# Mutations in an antibody Fv modelled against GrpE

The target was protein GrpE from Cyanophyceae, whose residues carry no prefix here: MLNSDRQGIELIRRNFLDLLKQHQIVPISVLEQKFDPECMYALGQQTSDAPPNTVIQEVVRGYRYRDRVLREAQVIVSTDKTR

The starting Fv, with its heavy (H:) and light (L:) chains each numbered sequentially, was: VH: QVQLQESGPGLVKPSETLSLTCTVSGGSISSSRYSWGWIRQPPGKGLEWIGSIFYKNITLYNPSLKSRVTISVDTSKNQFSLKMNSMTAADTAVYYCARLRLVIVLDVGFRRVWVIDYWGQGTLVTVSS VL: QSALTQPPSVSGAPGQRVAISCTGSSAKIGRSFIVHWYQQLPRTAPKLLIYGNNKRPSGVPDRFSGSQSGTSASLVITGLQPEDEADYFCQSIDRRSFIQVFGTGTKVTVL

Predicted structure:
């Protein structure tokens, strides 16, 4: 991908997020956070160096409208290295 | 059409390890849309989730069984397997292998959830000395 | 442990309507309750009957329907037929542990 194409795509993304924020719709921050069933759905677990039940991958971005979860984030979380 | 076939011993002694294999035909085990699971049913009783594996190392294990269960995939043989240590009489059950498909449900936005869309025929495992 | 609660049995005459409830706790269900239903005919493996609360896979008759409200879901069989005599299990996800959990099962008897 050319640098100009990447910059154009990133600008479109930022403008979209700014538009959503103007309407009080913001993404849910999940990476490296502890799993929170109120705003996240776990697709599975994977062994890693992170503490157990830490989000290690965001698969689908979640969003809030004001104080409500519009769409849960879908994540992969860490598990113990017991195998 | 995908088909799932369990294979393994029907009789296991107490404290020994159960090893079951599920052979998948009519589809690839490597698909990014499917996970592969094990469920058991004691005779005359309900269904109990054991666990599943997505890809090579993304797992979901029943917490009550996690300490003695390992599910693994052999892509070269298009198979996945269950190992369960320290078997007791309470582990006597029909064991099913299963395919799970990730589906989208549009009730509160876009949610992706696992659903079991195919089951093997089941294999009875009896734990007895 | 205790997963989803279903009545142990329901019965009906051919042609009648039966309903099977599936109830979870708010701690296990959370904000959204998504339920799948499986039919297990005698001495056979279970088979997917309803998924995503109310969707029927290809080949499932439209006399089977599902619905969900709050922490409860319902499977309804209208026009009950002798071949519907089976065990029915609901299944959802434990929100806290994110593992799959089954209901206790309901035996449908056709009189």
């Amino acid at each position: 991908m050319l640098n100009s194409d990447r910059q154009g795509i990133e600008l479109i993304r930022r403008n979209f997020l700014d538009l959503l924020k103007q309407h009080q719709i913001v993404p849910i921050s999940v990476l490296e956070q502890k799993f929170d069933p109120e705003c996240m759905y776990a697709l599975g677990q994977q062994t890693s160096d992170a503490p157990p039940n830490t989000v290690i991958q965001e698969v689908v971005r979640g969003y809030r409208y004001r104080d409500r979860v519009l769409r849960e984030a879908q994540v992969i979380v860490s598990t113990d290295k017991t195998r | 059409q995908v088909q799932l076939q369990e294979s393994g011993p029907g009789l296991v002694k107490p404290s020994e390890t159960l090893s079951l294999t599920c052979t998948v035909s009519g589809g690839s085990i490597s698909s990014s849309r499917y996970s592969w699971g094990w469920i058991r049913q004691p005779p005359g009783k309900g269904l109990e989730w054991i666990g599943s594996i997505f890809y090579k190392n993304i797992t979901l294990y029943n917490p009550s069984l996690k300490s003695r269960v390992t599910i693994s995939v052999d892509t070269s043989k298009n198979q996945f397997s269950l190992k369960m240590n320290s078997m007791t009489a309470a582990d006597t059950a029909v064991y099913y292998c299963a395919r799970l498909r990730l589906v989208i449900v549009l009730d509160v936005g876009f949610r992706r959830v696992w659903v079991i869309d195919y089951w093997g025929q089941g294999t009875l495992v009896t734990v007895s000395s | 442990q205790s997963a989803l609660t279903q009545p142990p049995s329901v019965s009906g005459a051919p042609g009648q309507r039966v309903a099977i409830s599936c109830t979870g706790s708010s701690a296990k269900i959370g904000r959204s309750f998504i339920v799948h239903w499986y039919q297990q005919l005698p001495r056979t493996a279970p088979k997917l009957l309803i998924y995503g609360n109310n969707k029927r896979p290809s080949g499932v008759p439209d006399r089977f329907s599902g619905s969900q409200s709050g922490t409860s879901a319902s499977l309804v069989i209208t026009g009950l037929q002798p071949e519907d005599e089976a065990d029915y299990f609901c299944q959802s996800i434990d929100r806290r542990s994110f593992i799959q959990v089954f209901g206790t099962g309901t035996k449908v008897t056709v009189l």

All structures and binding effects were computed rather than measured, and may be mistaken.

## L:I93E

L:I93E, in CDR-L3, raised predicted binding over the starting design and was carried forward. Isoleucine had only packed against Y41, whereas glutamate both packed and formed a hydrogen bond. A carboxylate is a good partner for a tyrosine hydroxyl, which may explain the gain, although L:R31 lost its salt bridge to E38.

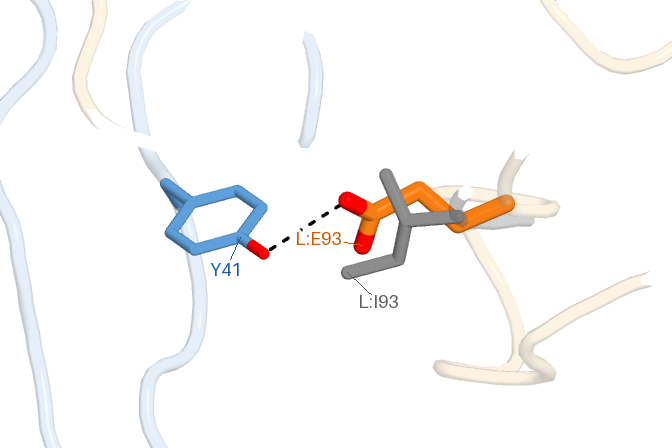
L:I93E beside Y41, with the old side chain in gray, the new one in orange and target residues in blue. Dashes in these pictures mark polar contacts in a single prediction; the text follows the consensus of the predictions, so the two can differ.

## H:I58R/H:Y61E/L:R95K

The H:I58R/H:Y61E/L:R95K mutant was predicted to perform far worse than the best design so far. H:I58 had rested against G44 and I76, L:R95 had bonded to E72 and the M40 backbone, and H:Y61 had lacked a stable partner. The mutant could not be placed reliably on the target, so its contacts offered no explanation.

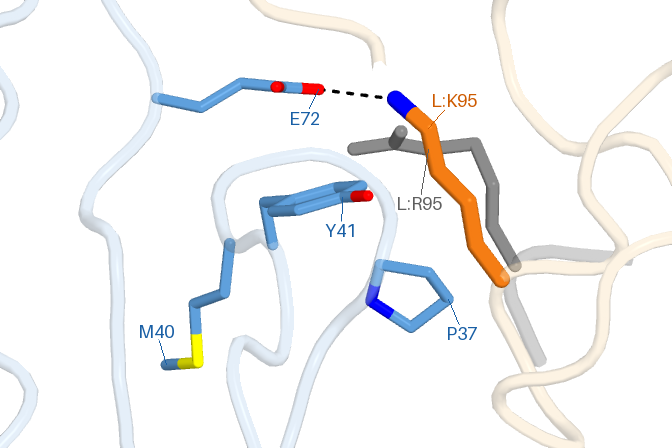
L:R95K with target residues P37, M40, Y41 and E72.

## L:E93P

Predicted binding strength for L:E93P was lower than for the best design so far. Proline still packed against Y41 but could not hydrogen-bond to it, and several CDR-H3 contacts disappeared. The missing bond, proline's constrained backbone or both may have been responsible.

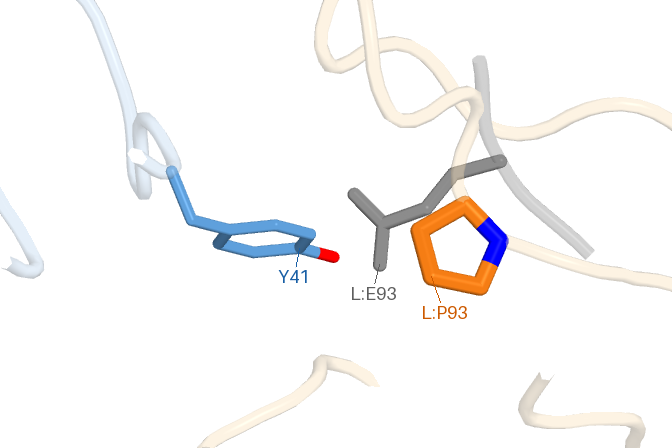
L:E93P beside Y41, with the old binder superimposed on the new pose.

## H:R112S

The computed effect of H:R112S was an improvement, and the mutation was kept. This CDR-H3 arginine had made a backbone hydrogen bond to Q74. Serine packed against Y41, hydrogen-bonded to Q74 and bonded through its backbone to E72. Its small size probably let the loop settle closer, outweighing the loss of backbone contacts with L70 and M40 elsewhere.

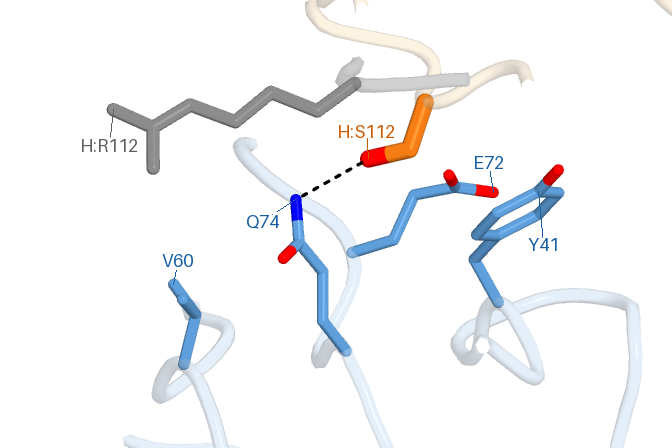
H:R112S among Y41, V60, E72 and Q74.

## H:L60Y/H:V113H/H:W114Q

With H:L60Y/H:V113H/H:W114Q, predicted binding fell below that of the best design so far. In CDR-H2, H:Y60 lay against A42, L43 and G44, where leucine had met G44 and Q45. H:H113, like valine, only grazed Y41. H:Q114 still packed against Y41 but lost tryptophan's hydrogen bonds and L43 contact, while H:S112 lost its bond to Q74. No single mutation could be blamed.

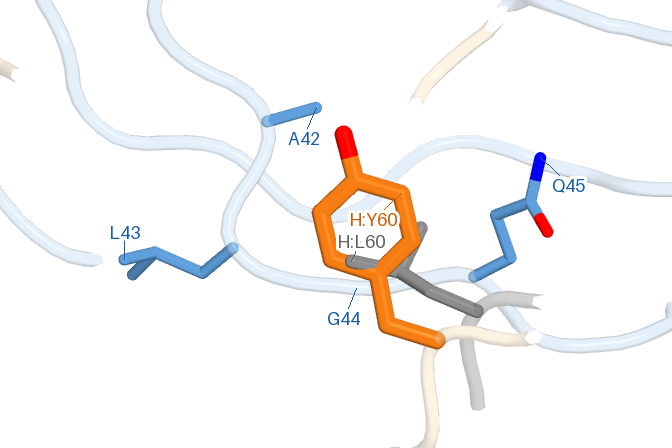
H:L60Y alongside target residues A42 to Q45.

## L:R31V

In the predictions, the L:R31V mutant performed on par with the best design so far and was not retained. The CDR-L1 arginine had scarcely reached E38, while valine packed against P37 and E38. This added packing apparently counted for little.

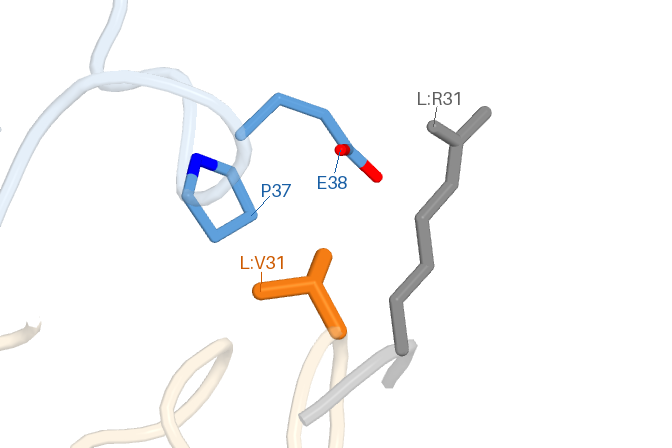
L:R31V near P37 and E38, with the old binder superimposed on the new pose.

## H:I58Y/H:L60F/H:L102W

Modelled binding for H:I58Y/H:L60F/H:L102W was far weaker than for the best design so far. Yet each aromatic kept the old contacts and added others: H:Y58 reached Q46 and hydrogen-bonded to Q57, H:F60 reached A42 and L43, and H:W102, in CDR-H3, extended from L43 to V60 and Q74. H:W114 lost its bond to the L43 backbone. The contacts did not account for so large a drop, though the combined bulk may have crowded the interface.

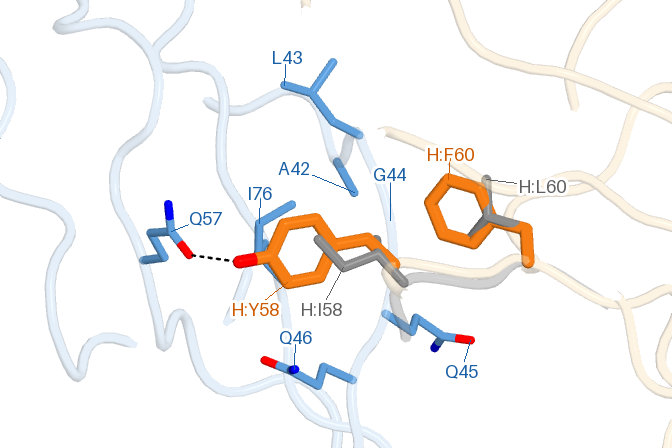
H:I58Y and H:L60F beside A42 to Q46, Q57 and I76.

## H:I58V/H:S112Q

Judged against the best design so far, H:I58V/H:S112Q reduced predicted binding. H:V58 kept the contacts with G44 and I76 and added Q45. H:Q112 hydrogen-bonded to E72 and Q74 but no longer packed against Y41. Either the shorter valine or the longer glutamine may have fitted less snugly.

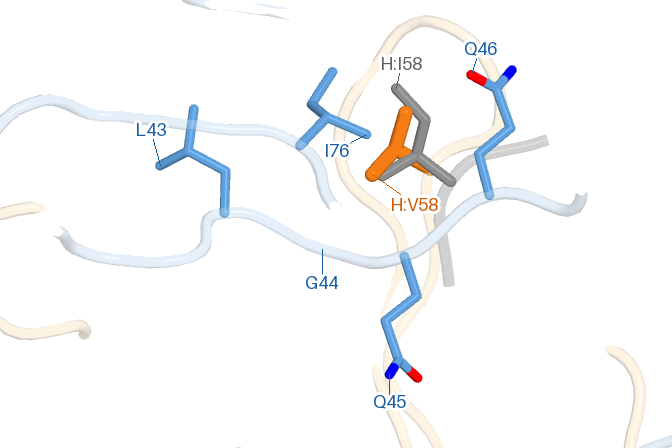
H:I58V near L43 to Q46 and I76.

## H:T59L/H:W114M

H:T59L/H:W114M left predicted binding about level with the best design so far, and neither mutation was kept. In CDR-H2, H:L59 preserved threonine's main-chain bond to Q45. H:M114 retained the backbone bond to Y41 but gave up the packing on Y41 and L43 and the bond to the L43 backbone. The tryptophan ring therefore seemed less important than its contacts suggested.

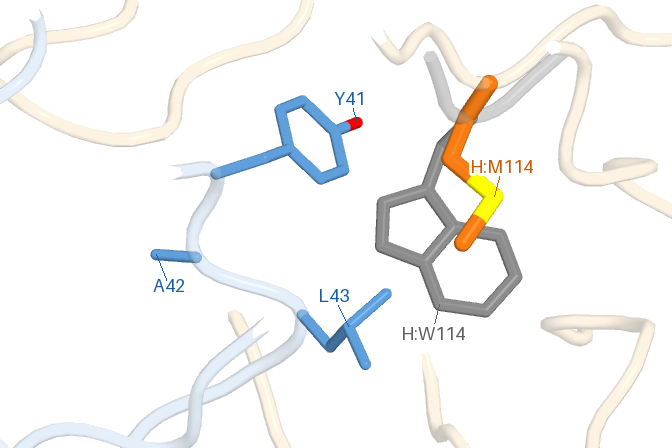
H:W114M beside Y41, A42 and L43.

## H:R111G/H:S112T

The H:R111G/H:S112T mutant was computed to perform far worse than the best design so far. Glycine removed the packing and salt bridge between H:R111 and E72, and probably loosened CDR-H3. H:T112 kept the Y41 packing and backbone bond to E72, but exchanged the Q74 hydrogen bond for one to E72. The lost charge pair was a plausible cause, although threonine's share could not be separated.

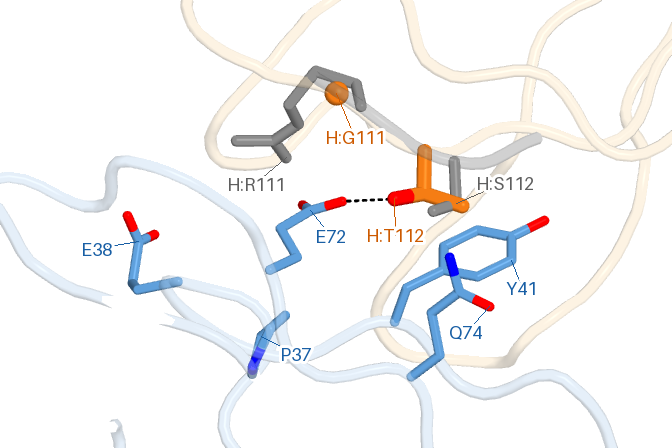
H:R111G and H:S112T with P37, E38, Y41, E72 and Q74.

## H:T59L

Predicted binding strength for H:T59L alone matched that of the best design so far, which stayed unchanged. The bond to Q45 joined backbone to backbone and survived the substitution, which probably explains the tolerance. This also suggested that H:W114M had been roughly neutral in the earlier pair.

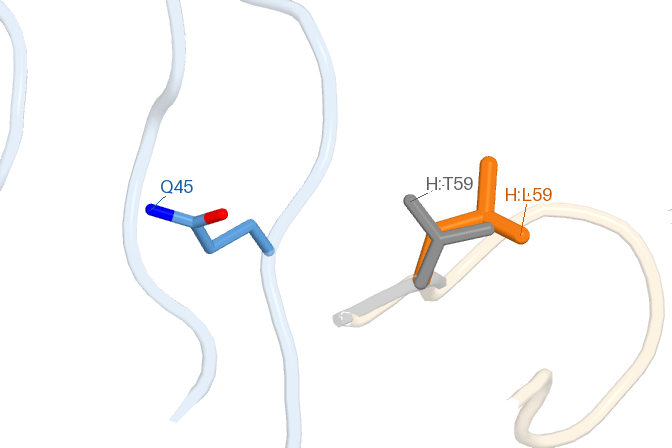
H:T59L opposite Q45.

## H:L60S/H:I104E/H:F110I

The effect of H:L60S/H:I104E/H:F110I on predicted binding was an improvement, and the mutant became the best design so far. H:S60 gave up leucine's packing on G44 and Q45. In CDR-H3, H:E104 lightly touched Q74, as isoleucine had, and also R71, a complementary charge. H:I110 packed against R71 and formed main-chain hydrogen bonds with L70 and E72, residues that phenylalanine had only brushed. H:N57 also gained a bond to Q46. Isoleucine favors extended backbones and may have encouraged strand pairing, but none of these mutations was tested alone.

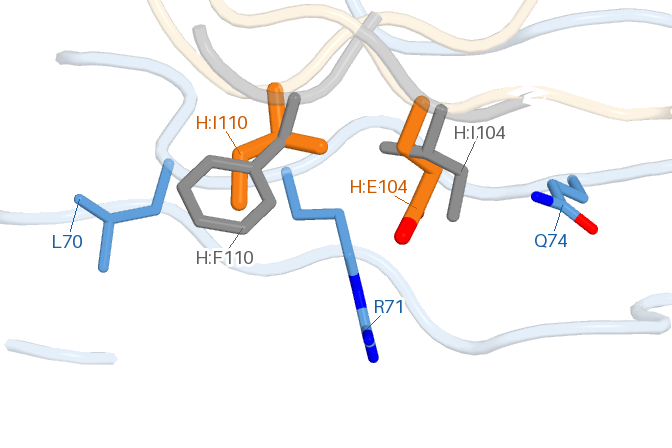
H:F110I and H:I104E near L70, R71 and Q74.

## L:R31V/L:F98I

L:R31V/L:F98I increased predicted binding over the best design so far, and both mutations were carried forward. L:R31, by then salt-bridged to E38 again, became a valine packed against P37 and E38. In CDR-L3, L:I98 met the same F35, A42, Q45 and V77 as phenylalanine. Isoleucine may have fitted this largely hydrophobic patch better, but L:R31V had been neutral only in an earlier background, so the credit remained uncertain.

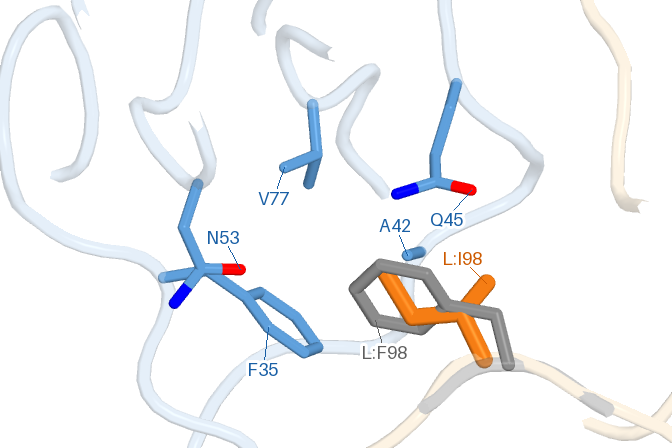
L:F98I among F35, A42, Q45, N53 and V77.

## H:N57G/H:V113S

The H:N57G/H:V113S mutant was predicted to perform about as well as the best design so far and was set aside. In CDR-H2, H:G57 lost asparagine's packing and hydrogen bond with Q46, but a new bond from the H:K56 backbone to Q46 may have compensated. H:S113 remained as marginal to Y41 as valine had been.

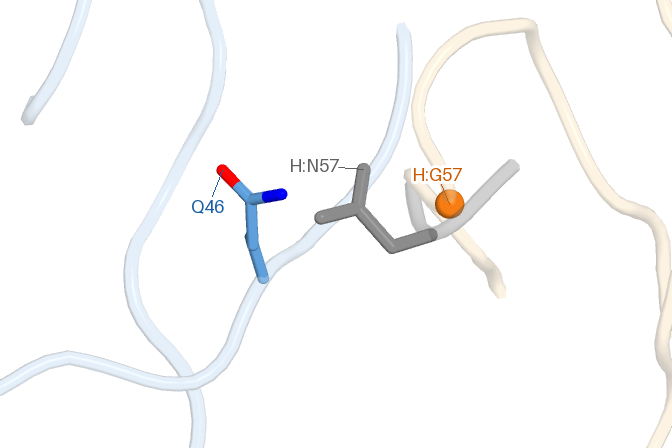
H:N57G near Q46.

## H:N57G

Modelled binding strength for H:N57G alone was level with the best design so far, and asparagine was retained. The hydrogen bond to Q46 again disappeared, this time without the H:K56 replacement, while H:I58 gained contact with Q45. The asparagine bond thus appeared dispensable.

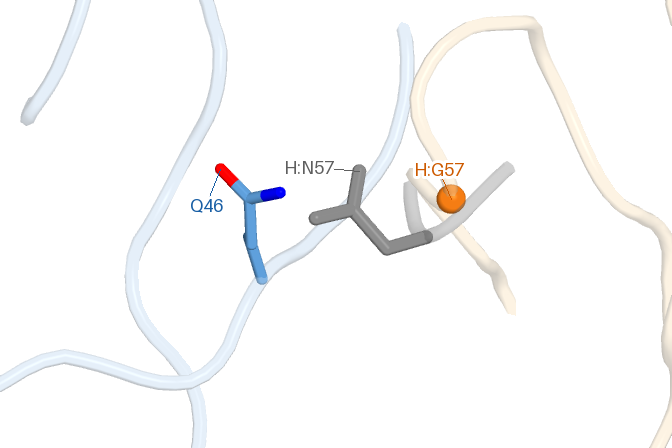
The single mutation H:N57G beside Q46.

## H:V113S

The computed effect of H:V113S alone was neutral, so it was not adopted. Neither valine nor serine made more than glancing contact with Y41, consistent with a peripheral role. Elsewhere, H:L102 reached Y41 and H:E104 bonded to Q74, while L:V31 left P37.

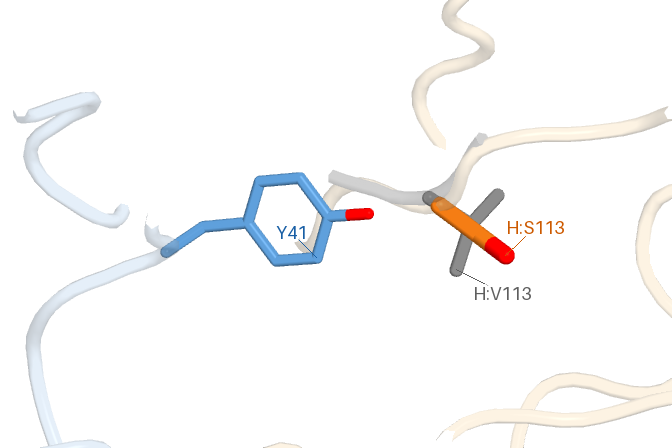
H:V113S near Y41.

## H:V108E/L:R96S

With H:V108E/L:R96S, predicted binding stayed flat and the best design so far stood. In CDR-H3, H:E108 only skimmed V69, as valine had. In CDR-L3, L:S96 lost arginine's packing against P37. Both positions probably lay at the rim, where solvent can accommodate varied side chains.

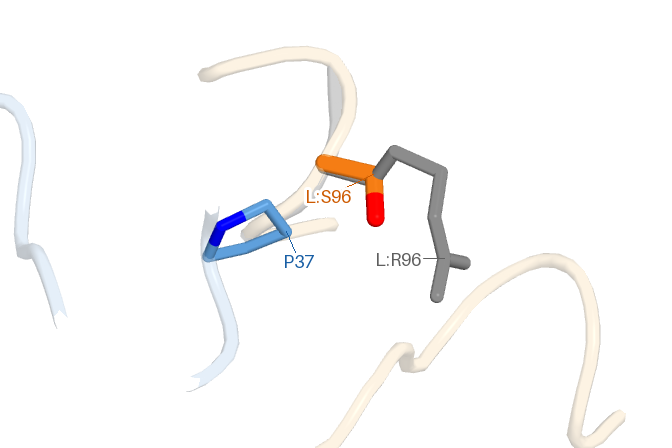
L:R96S beside P37.

## L:E93L

The L:E93L mutant was predicted to perform worse than the best design so far. Leucine packed against Y41 without glutamate's hydrogen bond, and the light chain lost other contacts with P37, Y41 and Q45. Isoleucine, proline and leucine had all fallen short of glutamate here, suggesting that packing alone did not satisfy Y41.

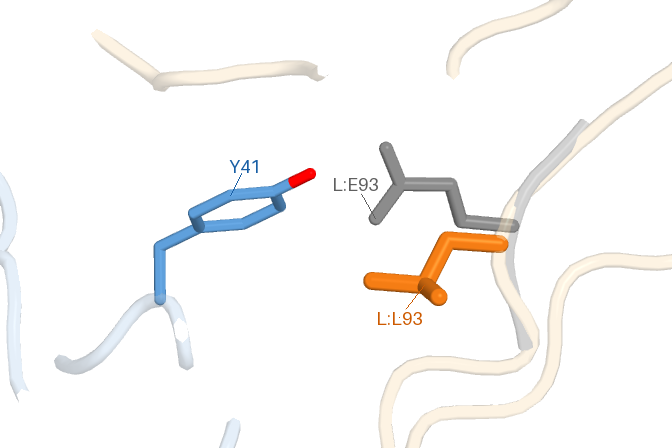
L:E93L beside Y41.

## The final design

The best design overall combined H:L60S/H:I104E/H:F110I/H:R112S with L:R31V/L:I93E/L:F98I. It was predicted to bind far better than the starting Fv, through a confidently modelled interface that included a salt bridge from H:E104 to R71.

Its sequence was: VH: QVQLQESGPGLVKPSETLSLTCTVSGGSISSSRYSWGWIRQPPGKGLEWIGSIFYKNITSYNPSLKSRVTISVDTSKNQFSLKMNSMTAADTAVYYCARLRLVEVLDVGIRSVWVIDYWGQGTLVTVSS VL: QSALTQPPSVSGAPGQRVAISCTGSSAKIGVSFIVHWYQQLPRTAPKLLIYGNNKRPSGVPDRFSGSQSGTSASLVITGLQPEDEADYFCQSEDRRSIIQVFGTGTKVTVL

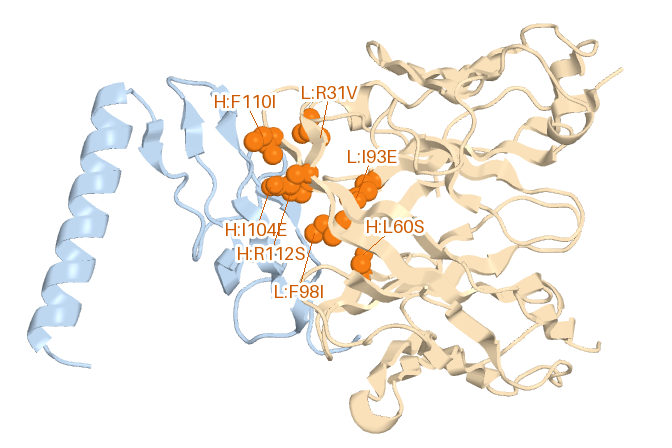
The final complex, with the target in pale blue, the binder in pale orange and side chains that differ from the start as orange spheres.

## What the predictions favored against GrpE

The interface centered on Y41 and the stretch from L70 to Q74. Single mutations gave the clearest preferences: a hydrogen-bonding glutamate at L:93 for Y41, and a small polar serine at H:112 between Y41, E72 and Q74.

Combined mutations gave more tentative support to arginines at H:111 and L:95 against E72, isoleucine at H:110 along the L70 to E72 backbone, and glutamate at H:104 opposite R71. They also favored compact hydrophobic residues at L:31 over P37 and at L:98 against F35, A42 and V77, with isoleucine at H:58 against G44 and I76 and a small residue at H:60. H:59 and H:114 supplied backbone bonds and tolerated leucine and methionine respectively, while H:57, H:108, H:113 and L:96 appeared permissive.

The predictions argued against nonpolar residues at L:93, against removing the H:111 side chain while altering H:112, and against installing aromatics together at H:58, H:60 and H:102, where broader contact came with much weaker predicted binding.